The surface we are looking at belongs to a DUF6285 domain-containing protein from Dongia. It is mostly helical, with greasy side chains lying among many positively charged ones, and a three-helix minibinder of 76 residues covers it. Nothing here has been measured: the structures and every effect on binding are a model's predictions.

Here is the target: MKQRPGPDALVEAALATLQEELLPGLKGRQKYLGAMIARALQVARATQAAAHELEAEERASLSRLYERRIEGDLVEARRQLAADIRARRFQPGSPAETRLLDHLVETTAHDLRIANIKYLAQRQRRHGAESAV

And here is the starting binder: MNKKLIKRLKRLEKRLEKDVDSEDNDEGIAEALAFKAVLQLYPFWEDGGSDEYVDEILERALDKLEKEIKKQFKKN

A model of the two together, with the target as the first chain:
């Protein structure tokens, strides 16, 4: 029995159409926006396939930031983080503020790394000691 | 959002628009996407208007992202 196209297959078709048929004809800002959309679709497709692992890694990163095990809804944890930053809970100049910056960078870079296998194998690293950090 | 963060994001995007056909554009697109994802993933302004410290933290996070990406491309 043939499968119906799922969300992943529809995203893949949209991405292919965008990259192969639309982007070559665009210029300037429109091409930039299209390239941004294409990259967002690549990330969405890759993260959909690895959703449970990515949630576990985000939870681990938050646990390191807060120095305690983070349980429960990640949507609520993100809201709490935004509120804590606004409340200056991570004291400026302290190690906690450094962990906050590392969390924001690490979480964002992780999603992009998964989406771009072509570039991650050879070039993208977090630090000069990329695997040793 | 403070004026420095807005101006910096606009400067980054203007640079990317100018060099959209460059091989280096992949680095800049990843940088811009990472920053936009941080802005959209966390509800920093849901409870109110701009906050000077929130804007400072986000600006510093963008600085670290830019440096990390530049290091990776310089090694090659």

Binder helix 1 lies by the target's R29 and Y32, helix 2 crosses M36 and R39, and helix 3 runs past I85, L101 and L104. We compare each variant with the parent sequence, meaning the best design so far.

## V20N

Benchmarked against the parent sequence, V20N comes out about equal in predicted binding. The binder's loop valine rests against the target's K31 and Y32, whereas asparagine only grazes G28 and K31. That small nonpolar contact seems dispensable, and we keep the parent.

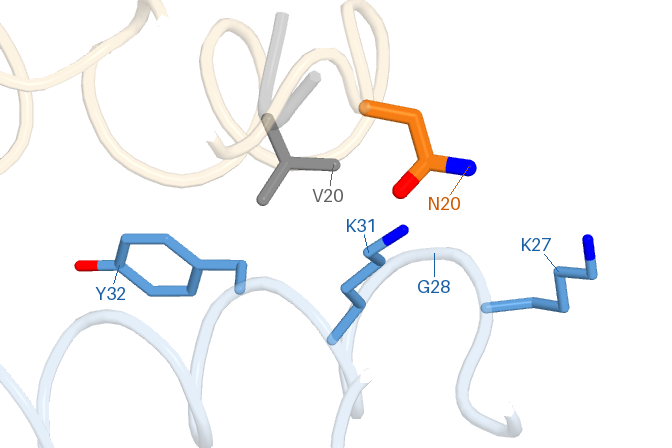
V20N beside the target's K27, G28, K31 and Y32, with the old side chain gray, the new one orange and target residues blue. Here and below, any dashes link polar atoms that lie close in one sampled model; some don't hold up in repeat predictions, and the text doesn't count them.

## L41M

Grafting L41M onto the parent improves its modelled grip. In helix 2, leucine brushes the target's R78 and T107, and the more flexible methionine brushes only R78, which hardly explains the gain. Farther away, binder Q72 acquires a hydrogen bond to the backbone of target A109. M41 is carried forward.

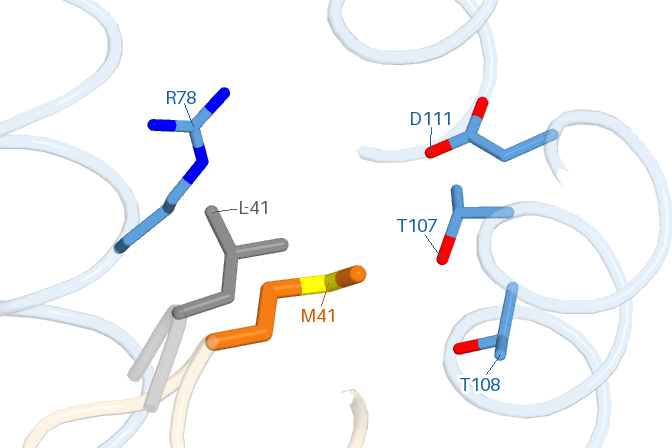
L41M with the target's R78, T107, T108 and D111.

## I29Q

As far as predicted binding goes, I29Q is highly detrimental. This helix 2 isoleucine sits against the target's M36 and R39, while glutamine finds no lasting partner. The binder repositions, and its E13 and E17 lose contacts with target Y32 and R29. A polar amide is probably a poor match for methionine and the hydrocarbon stem of arginine.

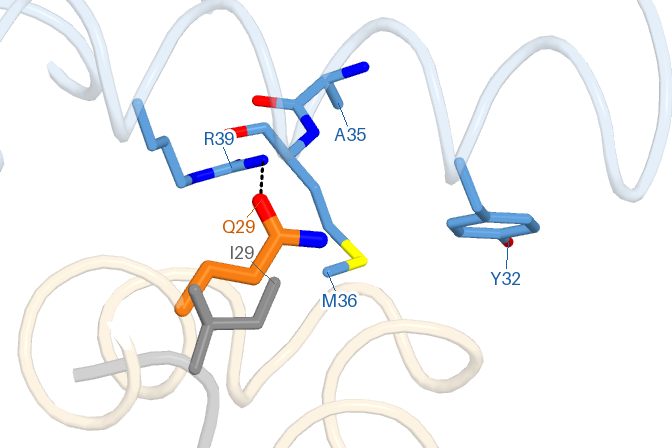
I29Q with the target's Y32, A35, M36 and R39.

## E17M/Y42L

Computationally, the binder carrying E17M/Y42L compares very unfavorably with the parent. In helix 1, E17 forms a salt bridge with target R29 and leans on Y32; in helix 2, Y42 lies against target L81 and L104. Neither replacement holds a contact, and the binder settles differently. With a charge and an aromatic ring removed together, we cannot divide the blame.

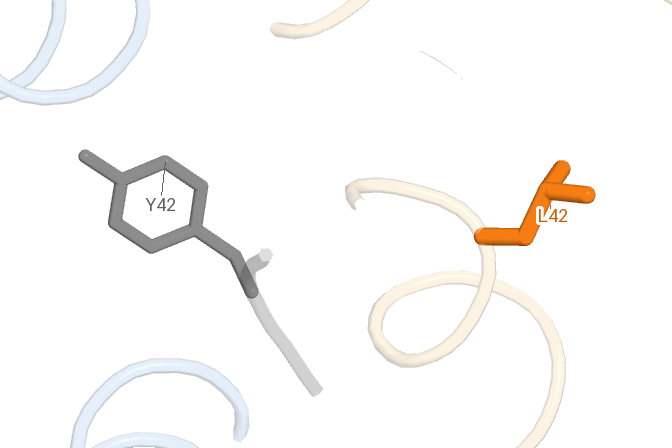
Y42L, with the old binder laid onto the new pose and no target residue near enough to draw.

## E17K/K36Y

After E17K/K36Y, the predicted affinity is lower. Lysine at binder position 17 loses the bridge to target R29, as we might expect of like charges. In helix 2, tyrosine reaches target L112, where K36 only skimmed M36. Even so, the binder moves and its E13 and L16 let go of target Y32. Charge reversal is a plausible culprit, though it is not tested alone.

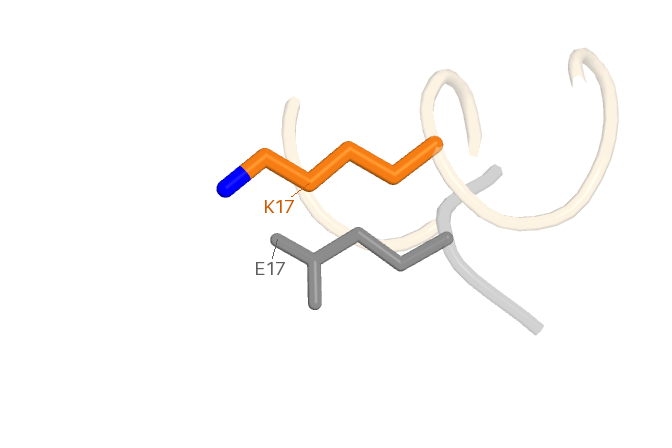
E17K, with the old binder laid onto the new pose and no target residue within drawing range.

## K64R/I69H

The K64R/I69H variant falls below the parent in computed affinity. Both sites are in helix 3. Arginine keeps lysine's contact with target V105 and adds L101 and a salt bridge to D102, but the more polar histidine all but loses isoleucine's hold on target L112. Binder D26 also parts from target Y119 and R123. A new salt bridge, then, does not guarantee a better design.

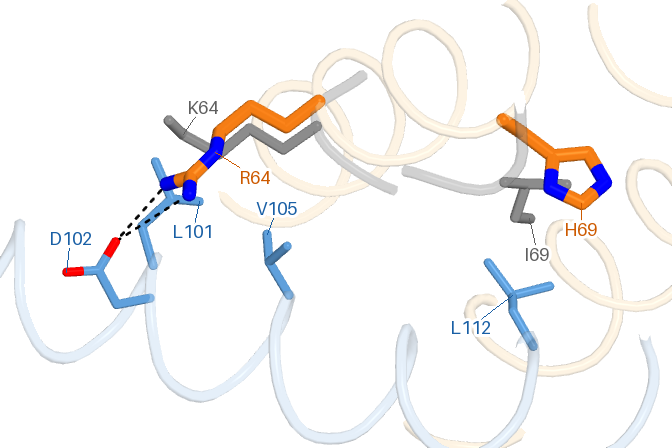
K64R/I69H with the target's L101, D102, V105 and L112.

## E17K/D26N

Set against the parent, E17K/D26N ranks lower for predicted binding. K17 again finds no partner. In helix 2, D26 hydrogen-bonds to target Y119 and pairs with R123, whereas neutral asparagine merely grazes Y119. Both mutations remove an acid facing a target arginine, so either could contribute.

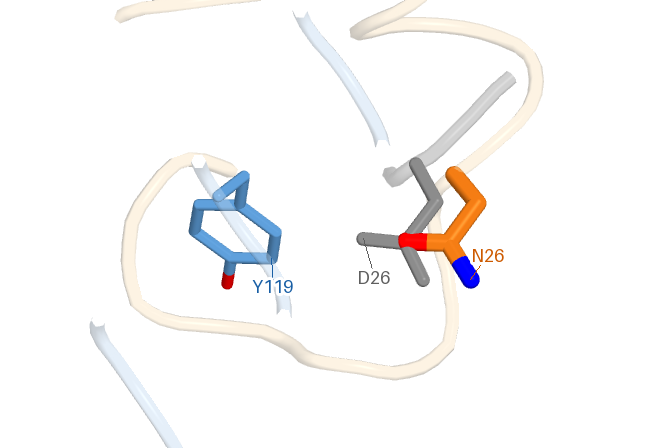
D26N near the target's Y119, with the old binder laid onto the new pose.

## I6K/D51N

Adding I6K/D51N to the parent tightens its predicted hold. Position 6, in helix 1, stays clear of the target with either residue. At the start of helix 3, D51 trades salt bridges with target R86 and R88 for an asparagine hydrogen bond to the R86 backbone. Binder D47 now pairs with R86, and P43 bonds to it through the backbone as G49 lets go. This rearrangement may help, but neither mutation is isolated, and both are carried forward.

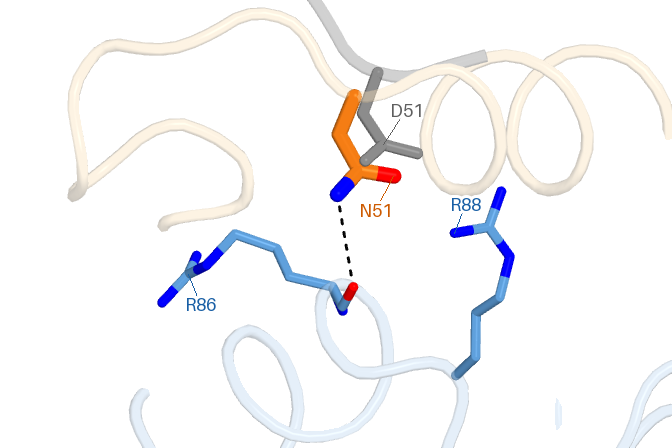
D51N with the target's R86 and R88.

## Q40I/E46N

For modelled binding, Q40I/E46N is severely damaging. Neither residue at position 40, in helix 2, engages the target. In the following loop, E46 gives up a salt bridge with target R79, and asparagine hydrogen-bonds to R86 instead. Binder Y42 also loses target R78, L81 and H103. The acid may have steadied this region, although an effect of I40 on the binder's fold is also possible.

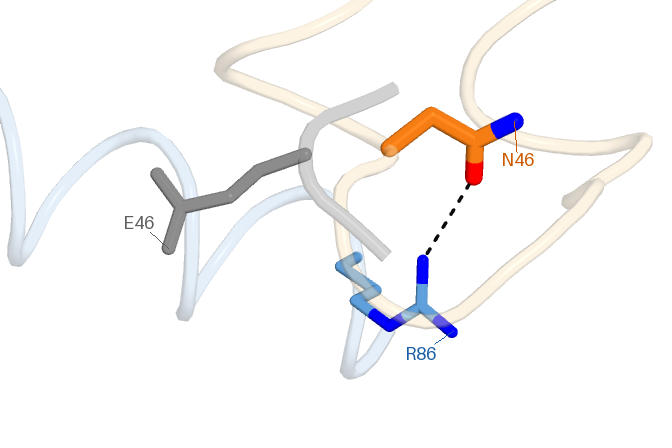
E46N near the target's R86, with the old binder laid onto the new pose.

## K36Q

In the calculation, the binder carrying K36Q binds about as well as the parent. Its lysine lies along target M36, and glutamine drops that contact. Binder L33 and V38 shed some packing too, apparently at little cost. The parent stays.

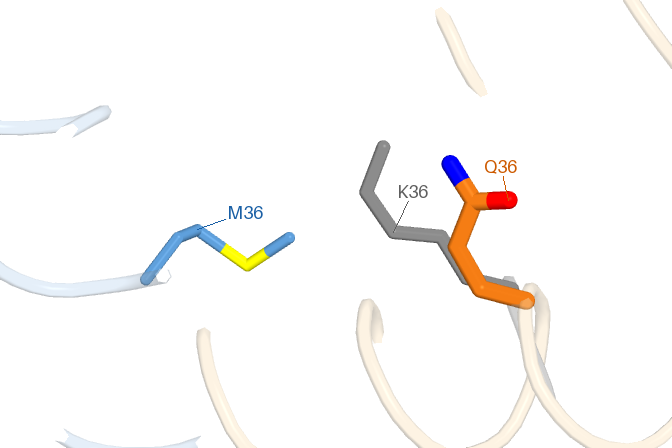
The binder's K36Q beside the target's M36.

## L33M

With L33M, the expected affinity goes down. In helix 2, leucine and methionine touch the same target residues: M36, R39, A40, V43 and L112. The one contact lost is distant, between binder F73 and target L120. The local contacts leave this result unexplained, though branched leucine may fit better than a flexible chain.

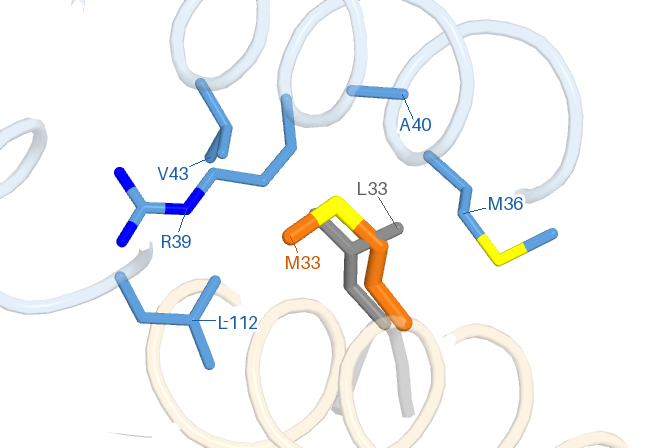
L33M among the target's M36, R39, A40, V43 and L112.

## I29Q/Y42P

Variant I29Q/Y42P has far lower predicted affinity than the parent. Q29 keeps target M36 but loses R39. In this parent, Y42 hydrogen-bonds to target E58 and H103 and nestles against R78, L81 and L104; proline does none of this and tends to disrupt helices. Since I29Q was very costly on its own, we cannot say how much the proline adds.

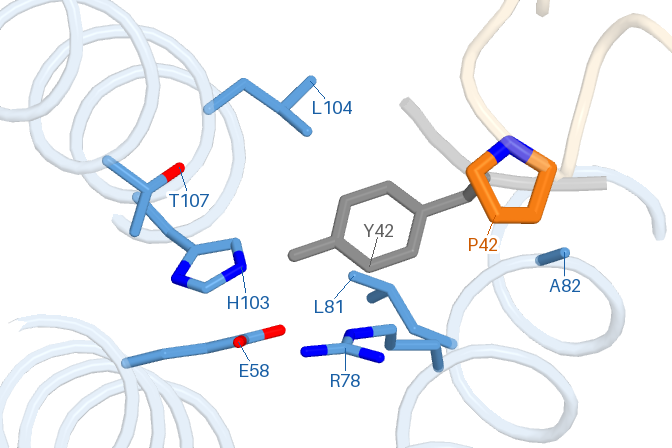
Y42P with the target's E58, R78, L81, A82, H103, L104 and T107.

## E13L/A34Y

Benchmarked against the parent, E13L/A34Y ranks far lower in computed binding. Leucine cannot make E13's hydrogen bond to target Y32, and binder L16, E17 and V20 lose contacts nearby. In helix 2, tyrosine presses against target L112, which alanine only brushed. The drop could reflect a loosened helix 1, crowding by the new ring, or both.

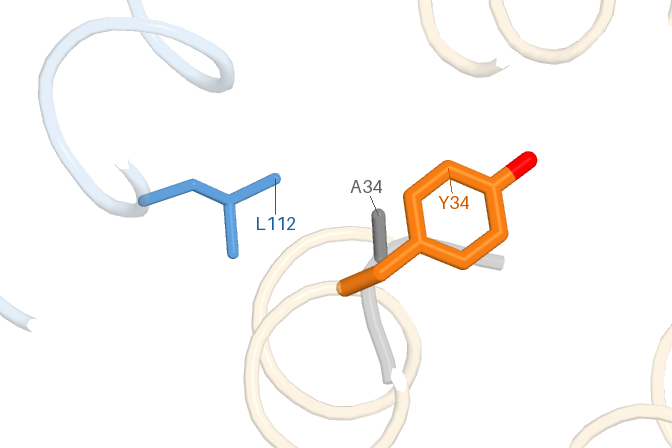
A34Y beside the target's L112.

## Y53L/I69V

Introducing Y53L/I69V greatly loosens the predicted grip. In helix 3, Y53 fits among target I85, R88, P92 and E97, hydrogen-bonding to E97 and the F90 backbone. Leucine, with no ring or hydroxyl, retains only P92. The shorter valine at 69 scarcely reaches target L112. Both sites lose contact, so either may share in the cost.

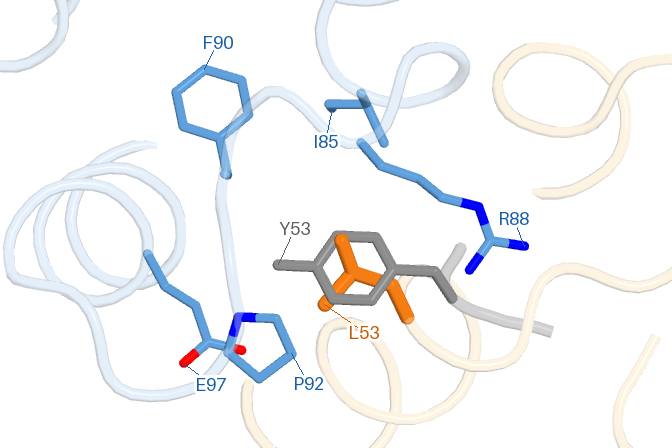
Y53L with the target's I85, R88, F90, P92 and E97.

## M41L/A61Y

As far as predicted binding goes, M41L/A61Y is beneficial. Restoring leucine at 41 gives up contacts that methionine makes in this parent with target L104 and T108. In helix 3, though, alanine touches only target L104, while tyrosine covers L104 and V105 and hydrogen-bonds to T108. Binder W45 also settles against target A82, I85 and L104. Tyrosine suits a greasy patch with a polar edge and is the likelier contributor, but it is not tested alone. Both mutations are carried forward.

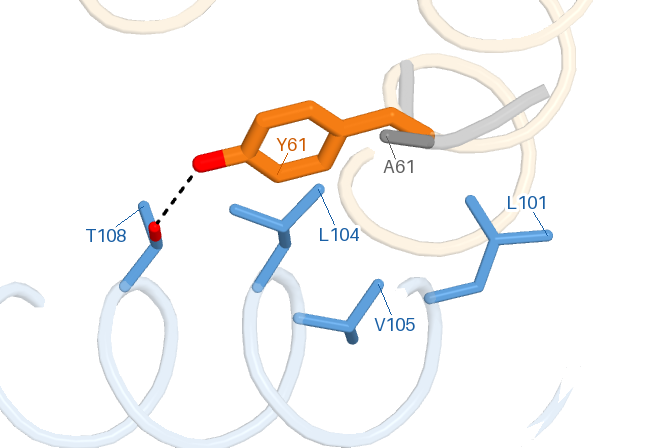
A61Y with the target's L101, L104, V105 and T108.

## E23T

Computationally, the binder carrying E23T fares much worse than the parent. At the start of helix 2, glutamate hydrogen-bonds to target H127, a contact the shorter, uncharged threonine does not make. The binder changes position, and its E13, L16 and E17 lose contacts with target Y32 and R29. That suggests E23 helps hold the whole arrangement in place.

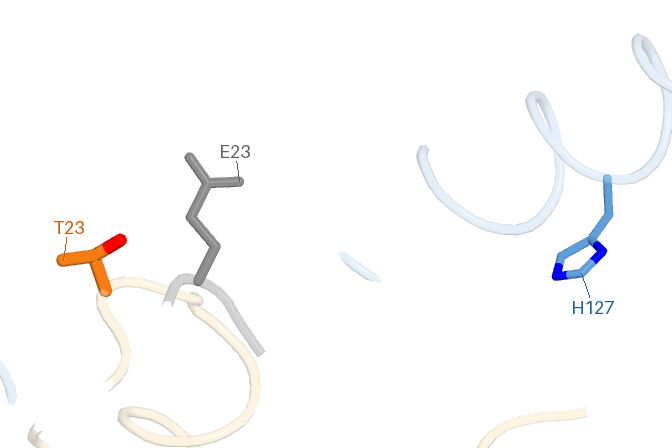
E23T beside the target's H127.

## What this target wants

The best design overall carries I6K/D51N/A61Y, with position 41 back at leucine. Its predicted binding is far better than the starting binder's, and its interface is modelled with confidence.

Here is its sequence: MNKKLKKRLKRLEKRLEKDVDSEDNDEGIAEALAFKAVLQLYPFWEDGGSNEYVDEILERYLDKLEKEIKKQFKKN

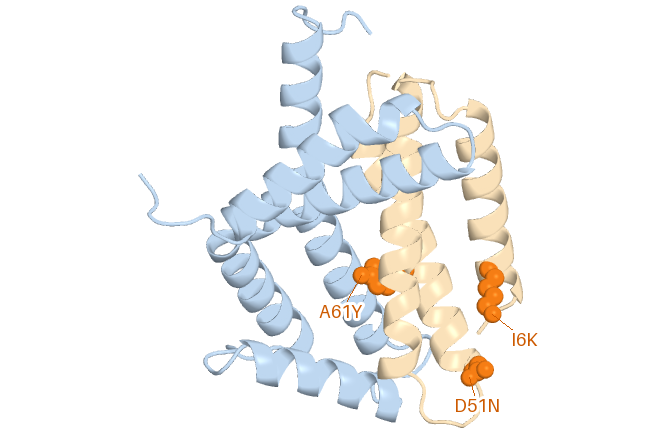
The whole final complex, with the target pale blue, the binder pale orange and the side chains that differ from the start as orange spheres.

The predictions favor acids at binder positions 13, 17, 23 and 26, facing the target's Y32, R29, H127 and the Y119/R123 pair, respectively. Only E23 was changed alone, but every variant that cost E13 its hold on Y32 fared worse.

They also favor branched hydrophobic side chains: I29 and L33 against the target's M36 and R39, and, less certainly, I69 against L112. Tyrosine looks well suited where a ring can pack and a hydroxyl can bond, at binder position 53 by the target's F90 backbone and at 61 by L104, V105 and T108.

Binder positions 20 and 36 tolerate the neutral amides tried, and the design holds up with no acid at 51. The predictions argue against glutamine at 29, methionine at 33, threonine at 23 and a positive charge facing target R29. They also urge caution in replacing binder Y42 or E46, although both were changed only in pairs and neither keeps a firm contact in the final model.